# Antibody substitutions against a BrnT family toxin

The target is a bacterial BrnT family toxin: MRYDWDETKRQSNIAKHGVDFVAADGFEWDVAFVMTSQSANEPRLVAIAPINLRLHVLVFSIETRIVRIISLRKANKREAKLYAAQT

The starting binder is an antibody Fv: VH: QVQLQQSGPRLVRPSQTLSLTCAISGDSVSNSKSIWSWIRQSPSRGLEWLGRTRYYDGQRNYYAVSVKSRITVNPDTSRNQFTLQLNSVTPEDTALYYCARAGPESVFLTAFDYWGQGTLVTVSS VL: QSALTQPASVSGSPGQSITISCTGTSSDVNLLALASWYQQHPDKAPKVLLYDVSKRASGVSSRFSGSKSGNTASLTISGLQAEDQADYHCSSKEGITTLVFGGGTKLTVL

A model of the two together, with the target as the first chain:
């Protein structure tokens, strides 16, 4: 599996959320809660899972074996509760 | 090419422990990009996922709710295999048991791309 | 019973197309984004056909395609052949740590 991204979006994500897309290397996919996004323009997926024991929210699209990262941030309290309810 | 070879008894008495082994070739049980599962099949319940193990920053195991009080899945890195132990079996545990790999083709590691040959286990007095 | 519902049987003639459905509960609609499909011939282990709804496994014919609408995933087999006669199973995640299979569909090619 490989990650890909728009470099402008990577820089914007660091500025807005303080999280570099390279942190996605630690995203725990095997315990991810995955949803389809109802975004207006493109089909997107949303996943909640730990990176280094801290829940993150990853917005992405996938083609073949490439995960194209759109955004990555730490989960808020509501998202953490949603994730816990799925165990 | 990945191959999974199962071994273990075909008859187990009620209240005993069912133990099965899955030997791996073409991959490693310690490969963090692979998930190693046990799945069983019966006419009444169809295919039923039981549990899994993964080496990712340590050993990570998850089990189906229906069996989690009785099941253990253990990797053996020295023999490149993994085992199923199911305690306190009853006739309802009679089934065809498979080991299977979920490989990295799916980002979510939920696609079972290689399966063992199956072991029919009968639980009877 | 399984949280994923499949029809018990489906039939078709050589050359036709058929579709097998797999429906989850409404609370699990988004989990079918991870749906996988398996083919199982008698006395054989299951073989993966599709994963992540529509991605074909290596070596699987383009006659097999998958889709999802709402809480229903679908397997379509076009140009039916005699060797397609088998059992077909869908699967998906249930929650974050468990997996569930549908009850299976027997396909008969007449």
């Amino acid at each position: 599996m490989r990650y890909d991204w728009d470099e402008t979006k990577r820089q914007s994500n660091i500025a807005k959320h303080g999280v570099d897309f390279v942190a996605a290397d630690g995203f725990e996919w095997d315990v991810a809660f995955v949803m389809t996004s109802q975004s207006a323009n493109e089909p997107r997926l949303v996943a909640i899972a730990p990176i280094n024991l801290r829940l993150h929210v990853l917005v992405f699209s996938i083609e073949t074996r490439i995960v194209r990262i759109i955004s990555l941030r730490k989960a808020n309290k509501r998202e953490a509760k949603l994730y816990a309810a799925q165990t | 090419q990945v191959q999974l070879q199962q071994s273990g008894p075909r008859l187990v008495r009620p209240s005993q422990t069912l133990s099965l082994t899955c030997a791996i070739s073409g991959d490693s049980v310690s490969n963090s990009k692979s998930i190693w599962s046990w799945i069983r099949q019966s006419p009444s319940r169809g295919l039923e996922w039981l549990g899994r193990t993964r080496y990712y920053d340590g050993q990570r195991n998850y089990y189906a709710v229906s069996v989690k009080s009785r099941i253990t899945v253990n990797p053996d890195t020295s023999r490149n295999q993994f085992t199923l132990q199911l305690n306190s079996v009853t006739p309802e545990d009679t089934a065809l048991y498979y080991c299977a790999r979920a490989g990295p083709e799916s980002v979510f590691l939920t696609a079972f791309d290689y399966w063992g040959q199956g072991t029919l286990v009968t639980v009877s007095s | 019973q399984s949280a994923l519902t499949q029809p018990a049987s489906v039939s078709g003639s050589p050359g036709q197309s058929i579709t097998i459905s797999c429906t989850g509960t409404s609370s699990d609609v988004n989990l079918l984004a991870l749906a996988s499909w398996y083919q199982q011939h008698p006395d054989k282990a299951p073989k993966v056909l599709l994963y992540d709804v529509s991605k074909r496994a290596s070596g699987v014919s383009s006659r097999f395609s998958g889709s999802k609408s709402g809480n229903t995933a679908s397997l379509t087999i076009s140009g039916l052949q005699a060797e397609d006669q088998a059992d077909y199973h869908c699967s998906s995640k249930e929650g974050i740590t468990t997996l569930v299979f549908g009850g299976g569909t027997k396909l008969t090619v007449l």

The site combines an acidic loop (Glu28, Asp30), nonpolar residues such as Trp29, Phe33, Val34 and Ile62, and a helix bearing Tyr83 and Gln86. Binder residues are marked heavy or light, unmarked ones belong to the target, and numbering runs sequentially along each chain. All structures and outcomes come from computation, with no assay behind them.

The starting binder is the first lead, and each mutant is built on and compared with the current lead.

## The heavy-chain loops and CDR-L1

Problem: Heavy Arg52, in CDR-H2, forms a salt bridge with Asp30 and hydrogen-bonds to its backbone. Evaluate the effect of heavy Arg52 to Ser on predicted affinity.

Solution: Predicted affinity decreases sharply. No reliable binding pose emerges. Serine, short and neutral, probably cannot replace either interaction.

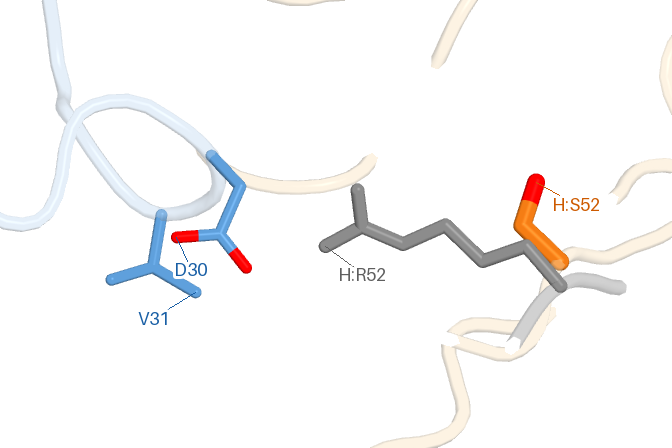
Heavy Arg52 to Ser, with the old side chain gray, the new one orange, and target Asp30 and Val31 blue. Here and below, any dashes link polar atoms that lie close in one sampled model; the text goes by what most predictions agree on, which may be fewer bonds.

Problem: Heavy Pro104, in CDR-H3, grazes Arg65. Give a verdict on heavy Pro104 to Ser: tighter, looser, or the same predicted binding?

Solution: About the same. Serine makes no lasting target contact, suggesting that the proline's contact matters little.

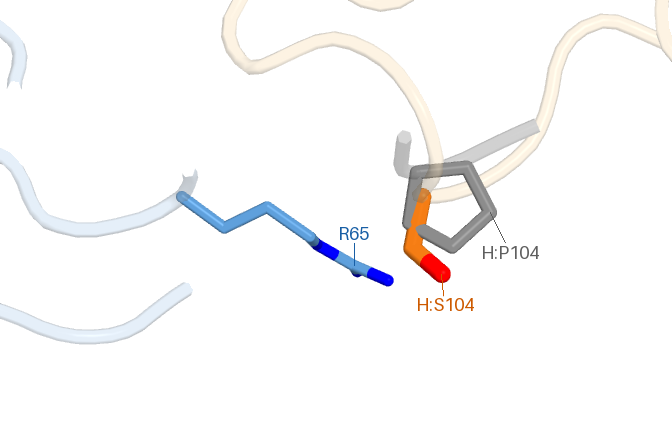
Heavy Pro104 to Ser, with target Arg65.

Problem: Light Asn30, in CDR-L1, has no consistent target contact. Is light Asn30 to Asp predicted to make the binder stickier?

Solution: No, about equally sticky. Aspartate forms hydrogen bonds with Thr36, including its backbone, and light Leu34 meets Val34. The cost of stripping water from a charge may offset these gains.

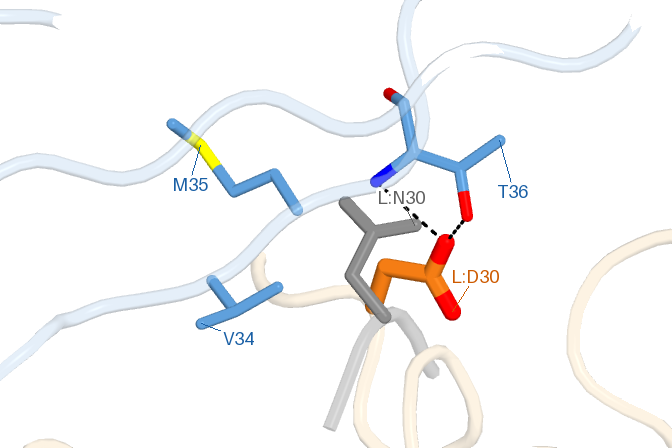
Light Asn30 to Asp, with target Val34, Met35 and Thr36.

Problem: Heavy Arg60, in CDR-H2, forms a salt bridge with Glu28. Evaluate the effect of heavy Arg60 to Lys.

Solution: There is no discernible effect on computed affinity. Lysine keeps the bridge, and light Leu34 again meets Val34. Either positive side chain seems to serve.

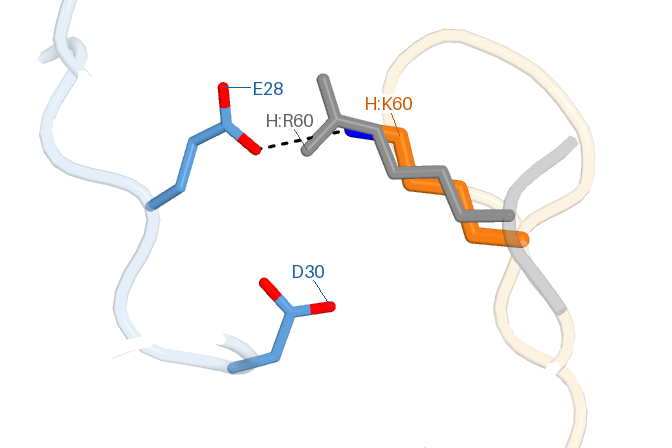
Heavy Arg60 to Lys, with target Glu28 and Asp30.

Problem: Heavy Tyr56, in CDR-H2, brushes Asp25, Gly26 and Glu28. Is modelled binding tighter, looser, or the same after heavy Tyr56 to Pro?

Solution: Much the same. Proline holds no target contact, while light Asn30 gains a hydrogen bond to the Thr36 backbone. The aromatic ring appears dispensable.

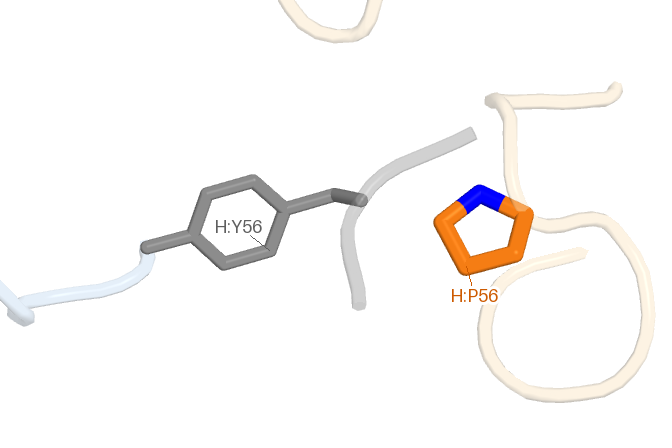
Heavy Tyr56 to Pro, with the old binder laid onto the new pose and no target residue close enough to draw.

## Around the target's Trp29–Ala32 loop

Problem: Light Lys93, in CDR-L3, hydrogen-bonds to the Ala32 backbone. Does light Lys93 to Ile make the binder stickier?

Solution: No, it is predicted to be far less sticky, and the complex cannot be modelled with confidence. A likely cause is that isoleucine's side chain cannot donate a hydrogen bond to a backbone carbonyl.

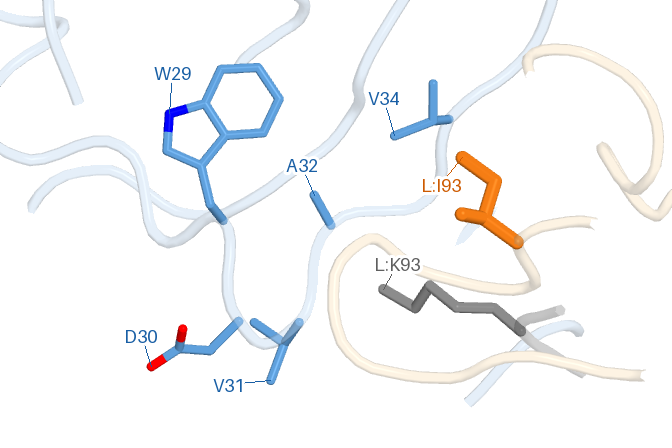
Light Lys93 to Ile, with target Trp29, Asp30, Val31, Ala32 and Val34.

Problem: The current lead retains light Lys93 and its bond to Ala32. Evaluate the effect of light Lys93 to Arg.

Solution: Predicted affinity shows no clear change. Arginine bonds to the backbones of Trp29 and Ala32, light Asn30 bonds to the Thr36 backbone, and light Leu34 touches Val34. Another long, positive donor apparently does lysine's job.

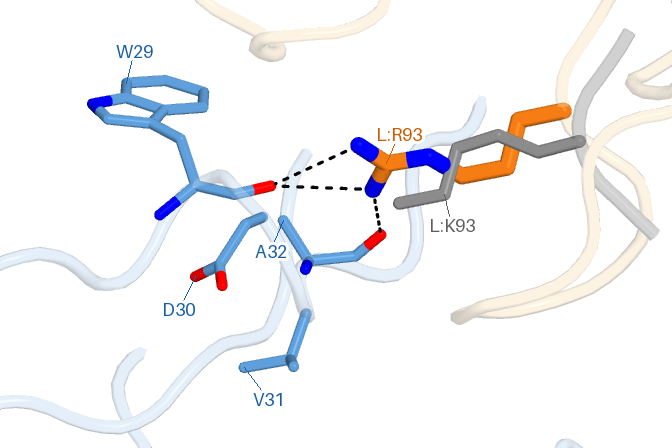
Light Lys93 to Arg, with target Trp29, Asp30, Val31 and Ala32.

Problem: Heavy Ile35, in CDR-H1, lightly touches Asp30. Give a verdict on heavy Ile35 to Glu: tighter, looser, or the same?

Solution: Much looser, by prediction, with no dependable pose. Glutamate probably repels Asp30 and may compete for the arginines that hold it.

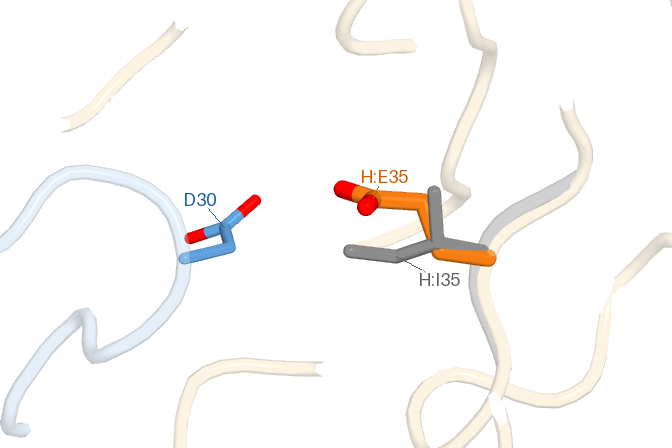
Heavy Ile35 to Glu, with the mutant laid onto the earlier design's pose beside target Asp30.

Problem: Light Lys93 still bonds to the Ala32 backbone. Does light Lys93 to Trp make the binder stickier?

Solution: No, it is expected to be far less sticky, and its placement on the target is uncertain. Taken with isoleucine and arginine, tryptophan suggests that this position needs a flexible, positive donor and that bulk is no substitute.

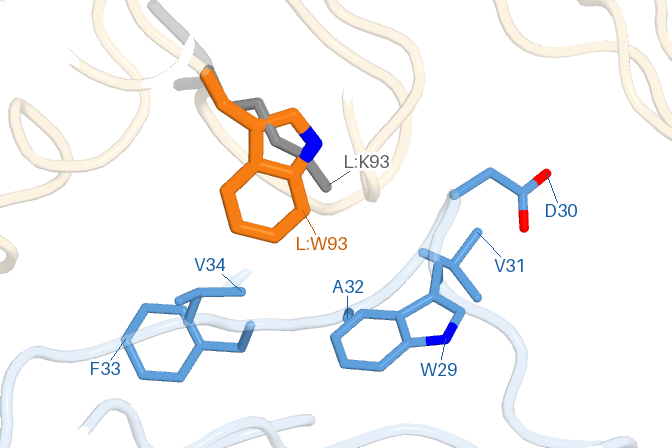
Light Lys93 to Trp, with the mutant laid onto the earlier design's pose beside target Trp29 through Val34.

## CDR-L3 and the target helix

Problem: The current lead is still the starting binder, whose light Ile96 rests against Phe33, Tyr83, Gln86 and Thr87. Evaluate the effect of light Ile96 to Thr.

Solution: Predicted affinity increases greatly, and this mutant becomes the current lead. Threonine contacts Val31, Phe33, Tyr83 and Gln86, and its backbone hydrogen-bonds to that of Gln86. Elsewhere, light Asn30 bonds to the Thr36 backbone, light Leu34 meets Val34, and light Lys55 meets Thr64. The smaller, more polar side chain may let the loop settle closer to the helix.

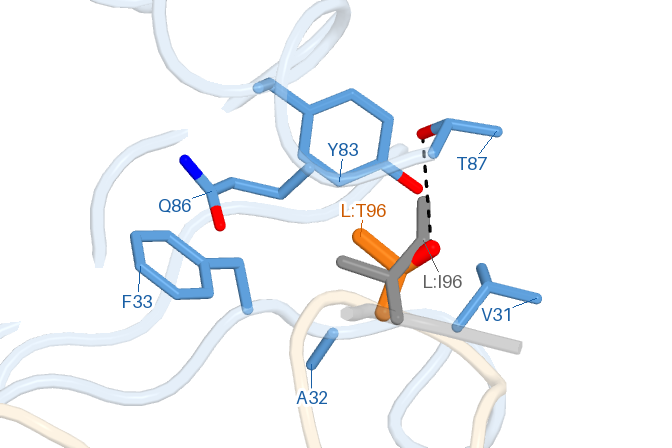
Light Ile96 to Thr, with target Val31, Phe33, Tyr83, Gln86 and Thr87.

Problem: Light Thr96 now touches Val31, Phe33 and Tyr83 and shares a backbone hydrogen bond with Gln86. Is computed binding tighter, looser, or the same after light Thr96 to Leu?

Solution: Looser, so threonine stays. Leucine makes the contacts isoleucine made, without the backbone bond, and the pose shifts. Heavy Arg52 loses its bond to the Asp30 backbone and gains a salt bridge with Glu28, while heavy Arg54 leaves Asp30 for the backbones of Asp25 and Gly26. Larger nonpolar side chains seem to fit poorly here, with effects that can reach the other chain.

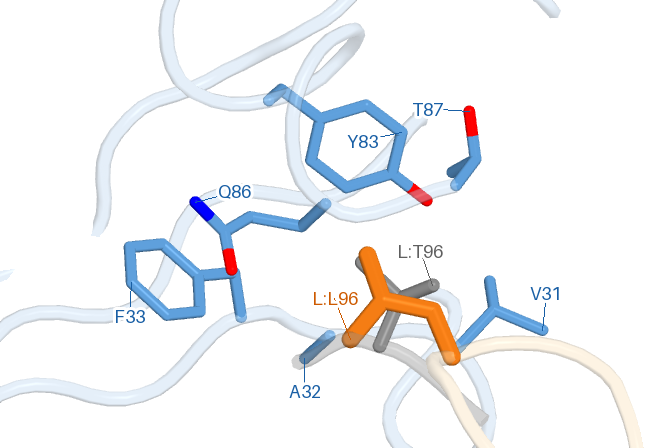
Light Thr96 to Leu, with target Val31, Phe33, Tyr83, Gln86 and Thr87.

## The face of the target's strands

Problem: Light Lys55, in CDR-L2, lies against Thr64. Does light Lys55 to Thr make the binder stickier?

Solution: Yes, it is predicted to be stickier, and the substitution joins the current lead. Threonine has no persistent target contact, so the contacts do not explain the gain.

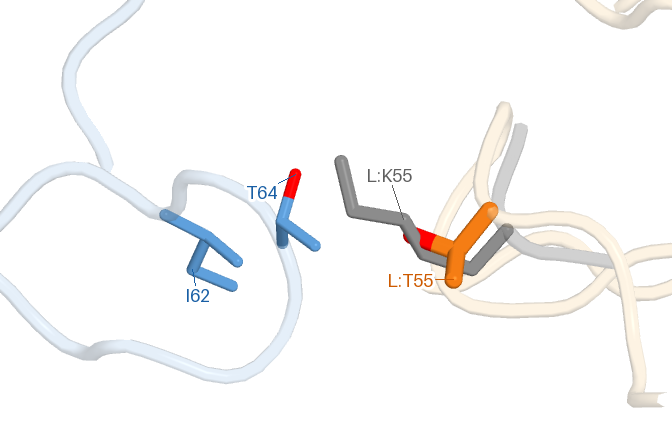
Light Lys55 to Thr, with target Ile62 and Thr64.

Problem: Light Asn30 now touches Met35 and hydrogen-bonds to Thr36, including its backbone. Evaluate the effect of light Asn30 to Gly.

Solution: Modelled affinity is essentially unchanged, and asparagine stays. Glycine only skims Phe33, Val34 and Met35, but light Val29 settles against Phe33 and Met35, and light Ala33 against Met35. This packing may compensate for the lost bonds.

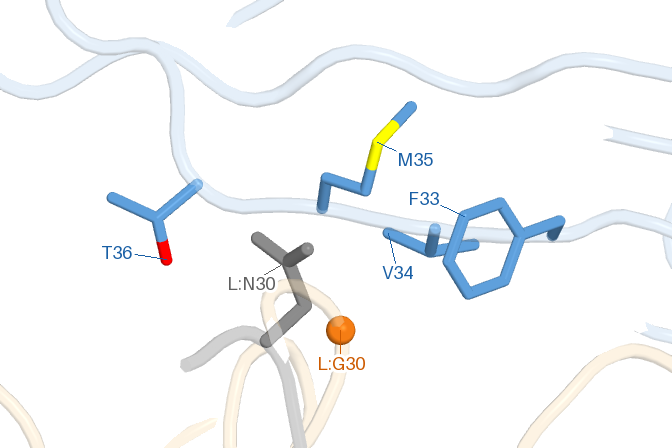
Light Asn30 to Gly, with target Phe33, Val34, Met35 and Thr36.

Problem: Heavy Phe108, in CDR-H3, sits against Trp29, Phe60 and Ile62. Give a verdict on heavy Phe108 to Leu: tighter, looser, or the same?

Solution: Tighter in the prediction, making this mutant the current lead. Leucine contacts Trp29 and Val34. Light Leu34 gains Leu45 and Ile62, and light Asp52 also reaches Ile62, although light Thr96 loses Val31. A smaller nonpolar side chain may make room for the light chain to approach.

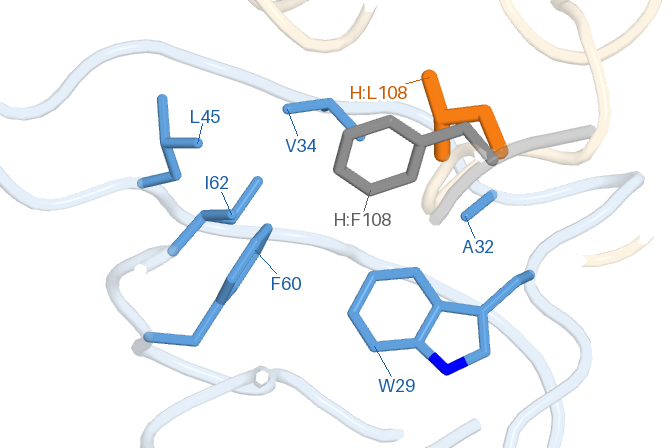
Heavy Phe108 to Leu, with target Trp29, Val34, Leu45, Phe60 and Ile62.

Problem: Light Leu34, in CDR-L1, now nestles against Leu45 and Ile62. Does light Leu34 to Thr make the binder stickier?

Solution: No, it is computed to be less sticky, so leucine stays. Threonine touches Val34 instead. Heavy Val107 trades Ile62 for Val67, heavy Leu109 meets Asp30, and light Thr96 regains Val31. Hydrogen bonds from light Lys93 to the Asp30 backbone and from light Thr96 to the Gln86 backbone are lost. Threonine is probably too short and polar to cover this hydrophobic patch.

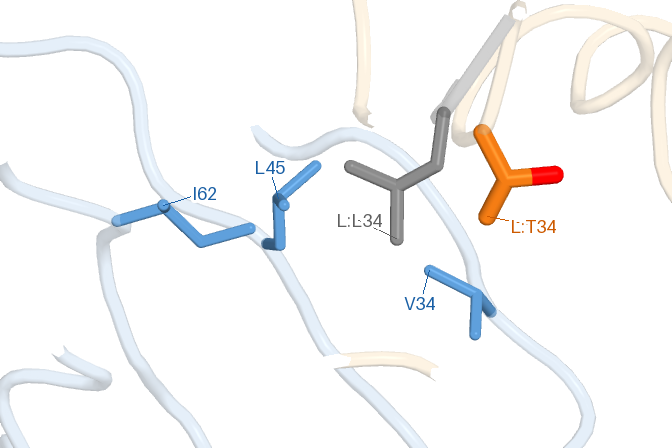
Light Leu34 to Thr, with target Val34, Leu45 and Ile62.

## The whole interface

The best design combines light Ile96 to Thr, light Lys55 to Thr and heavy Phe108 to Leu. Its interface is confidently modelled, and it is predicted to bind far better than the start.

Its sequence is: VH: QVQLQQSGPRLVRPSQTLSLTCAISGDSVSNSKSIWSWIRQSPSRGLEWLGRTRYYDGQRNYYAVSVKSRITVNPDTSRNQFTLQLNSVTPEDTALYYCARAGPESVLLTAFDYWGQGTLVTVSS VL: QSALTQPASVSGSPGQSITISCTGTSSDVNLLALASWYQQHPDKAPKVLLYDVSTRASGVSSRFSGSKSGNTASLTISGLQAEDQADYHCSSKEGTTTLVFGGGTKLTVL

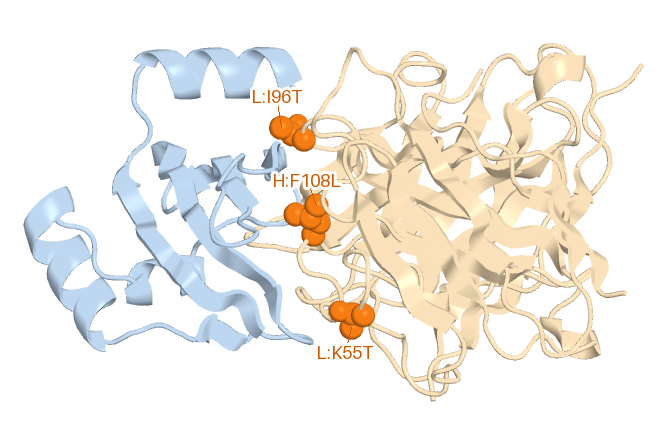
The final complex, with the target pale blue, the binder pale orange, and side chains that differ from the start as orange spheres.

At the acidic loop, the predictions favor positive side chains: heavy Arg52 alongside heavy Arg54 at Asp30, arginine or lysine at heavy 60 facing Glu28, and lysine or arginine at light 93 to bond to the backbone. On the nonpolar face, they favor leucine at heavy 108 and light 34, accompanied by heavy Val107. Threonine is preferred at light 96, against the helix, and for unclear reasons at light 55. Heavy 56, heavy 104 and light 30 tolerate the substitutions tried.

The predictions argue against serine at heavy 52, a negative charge at heavy 35, hydrophobic residues at light 93, larger aliphatic side chains at light 96, and a short polar one at light 34.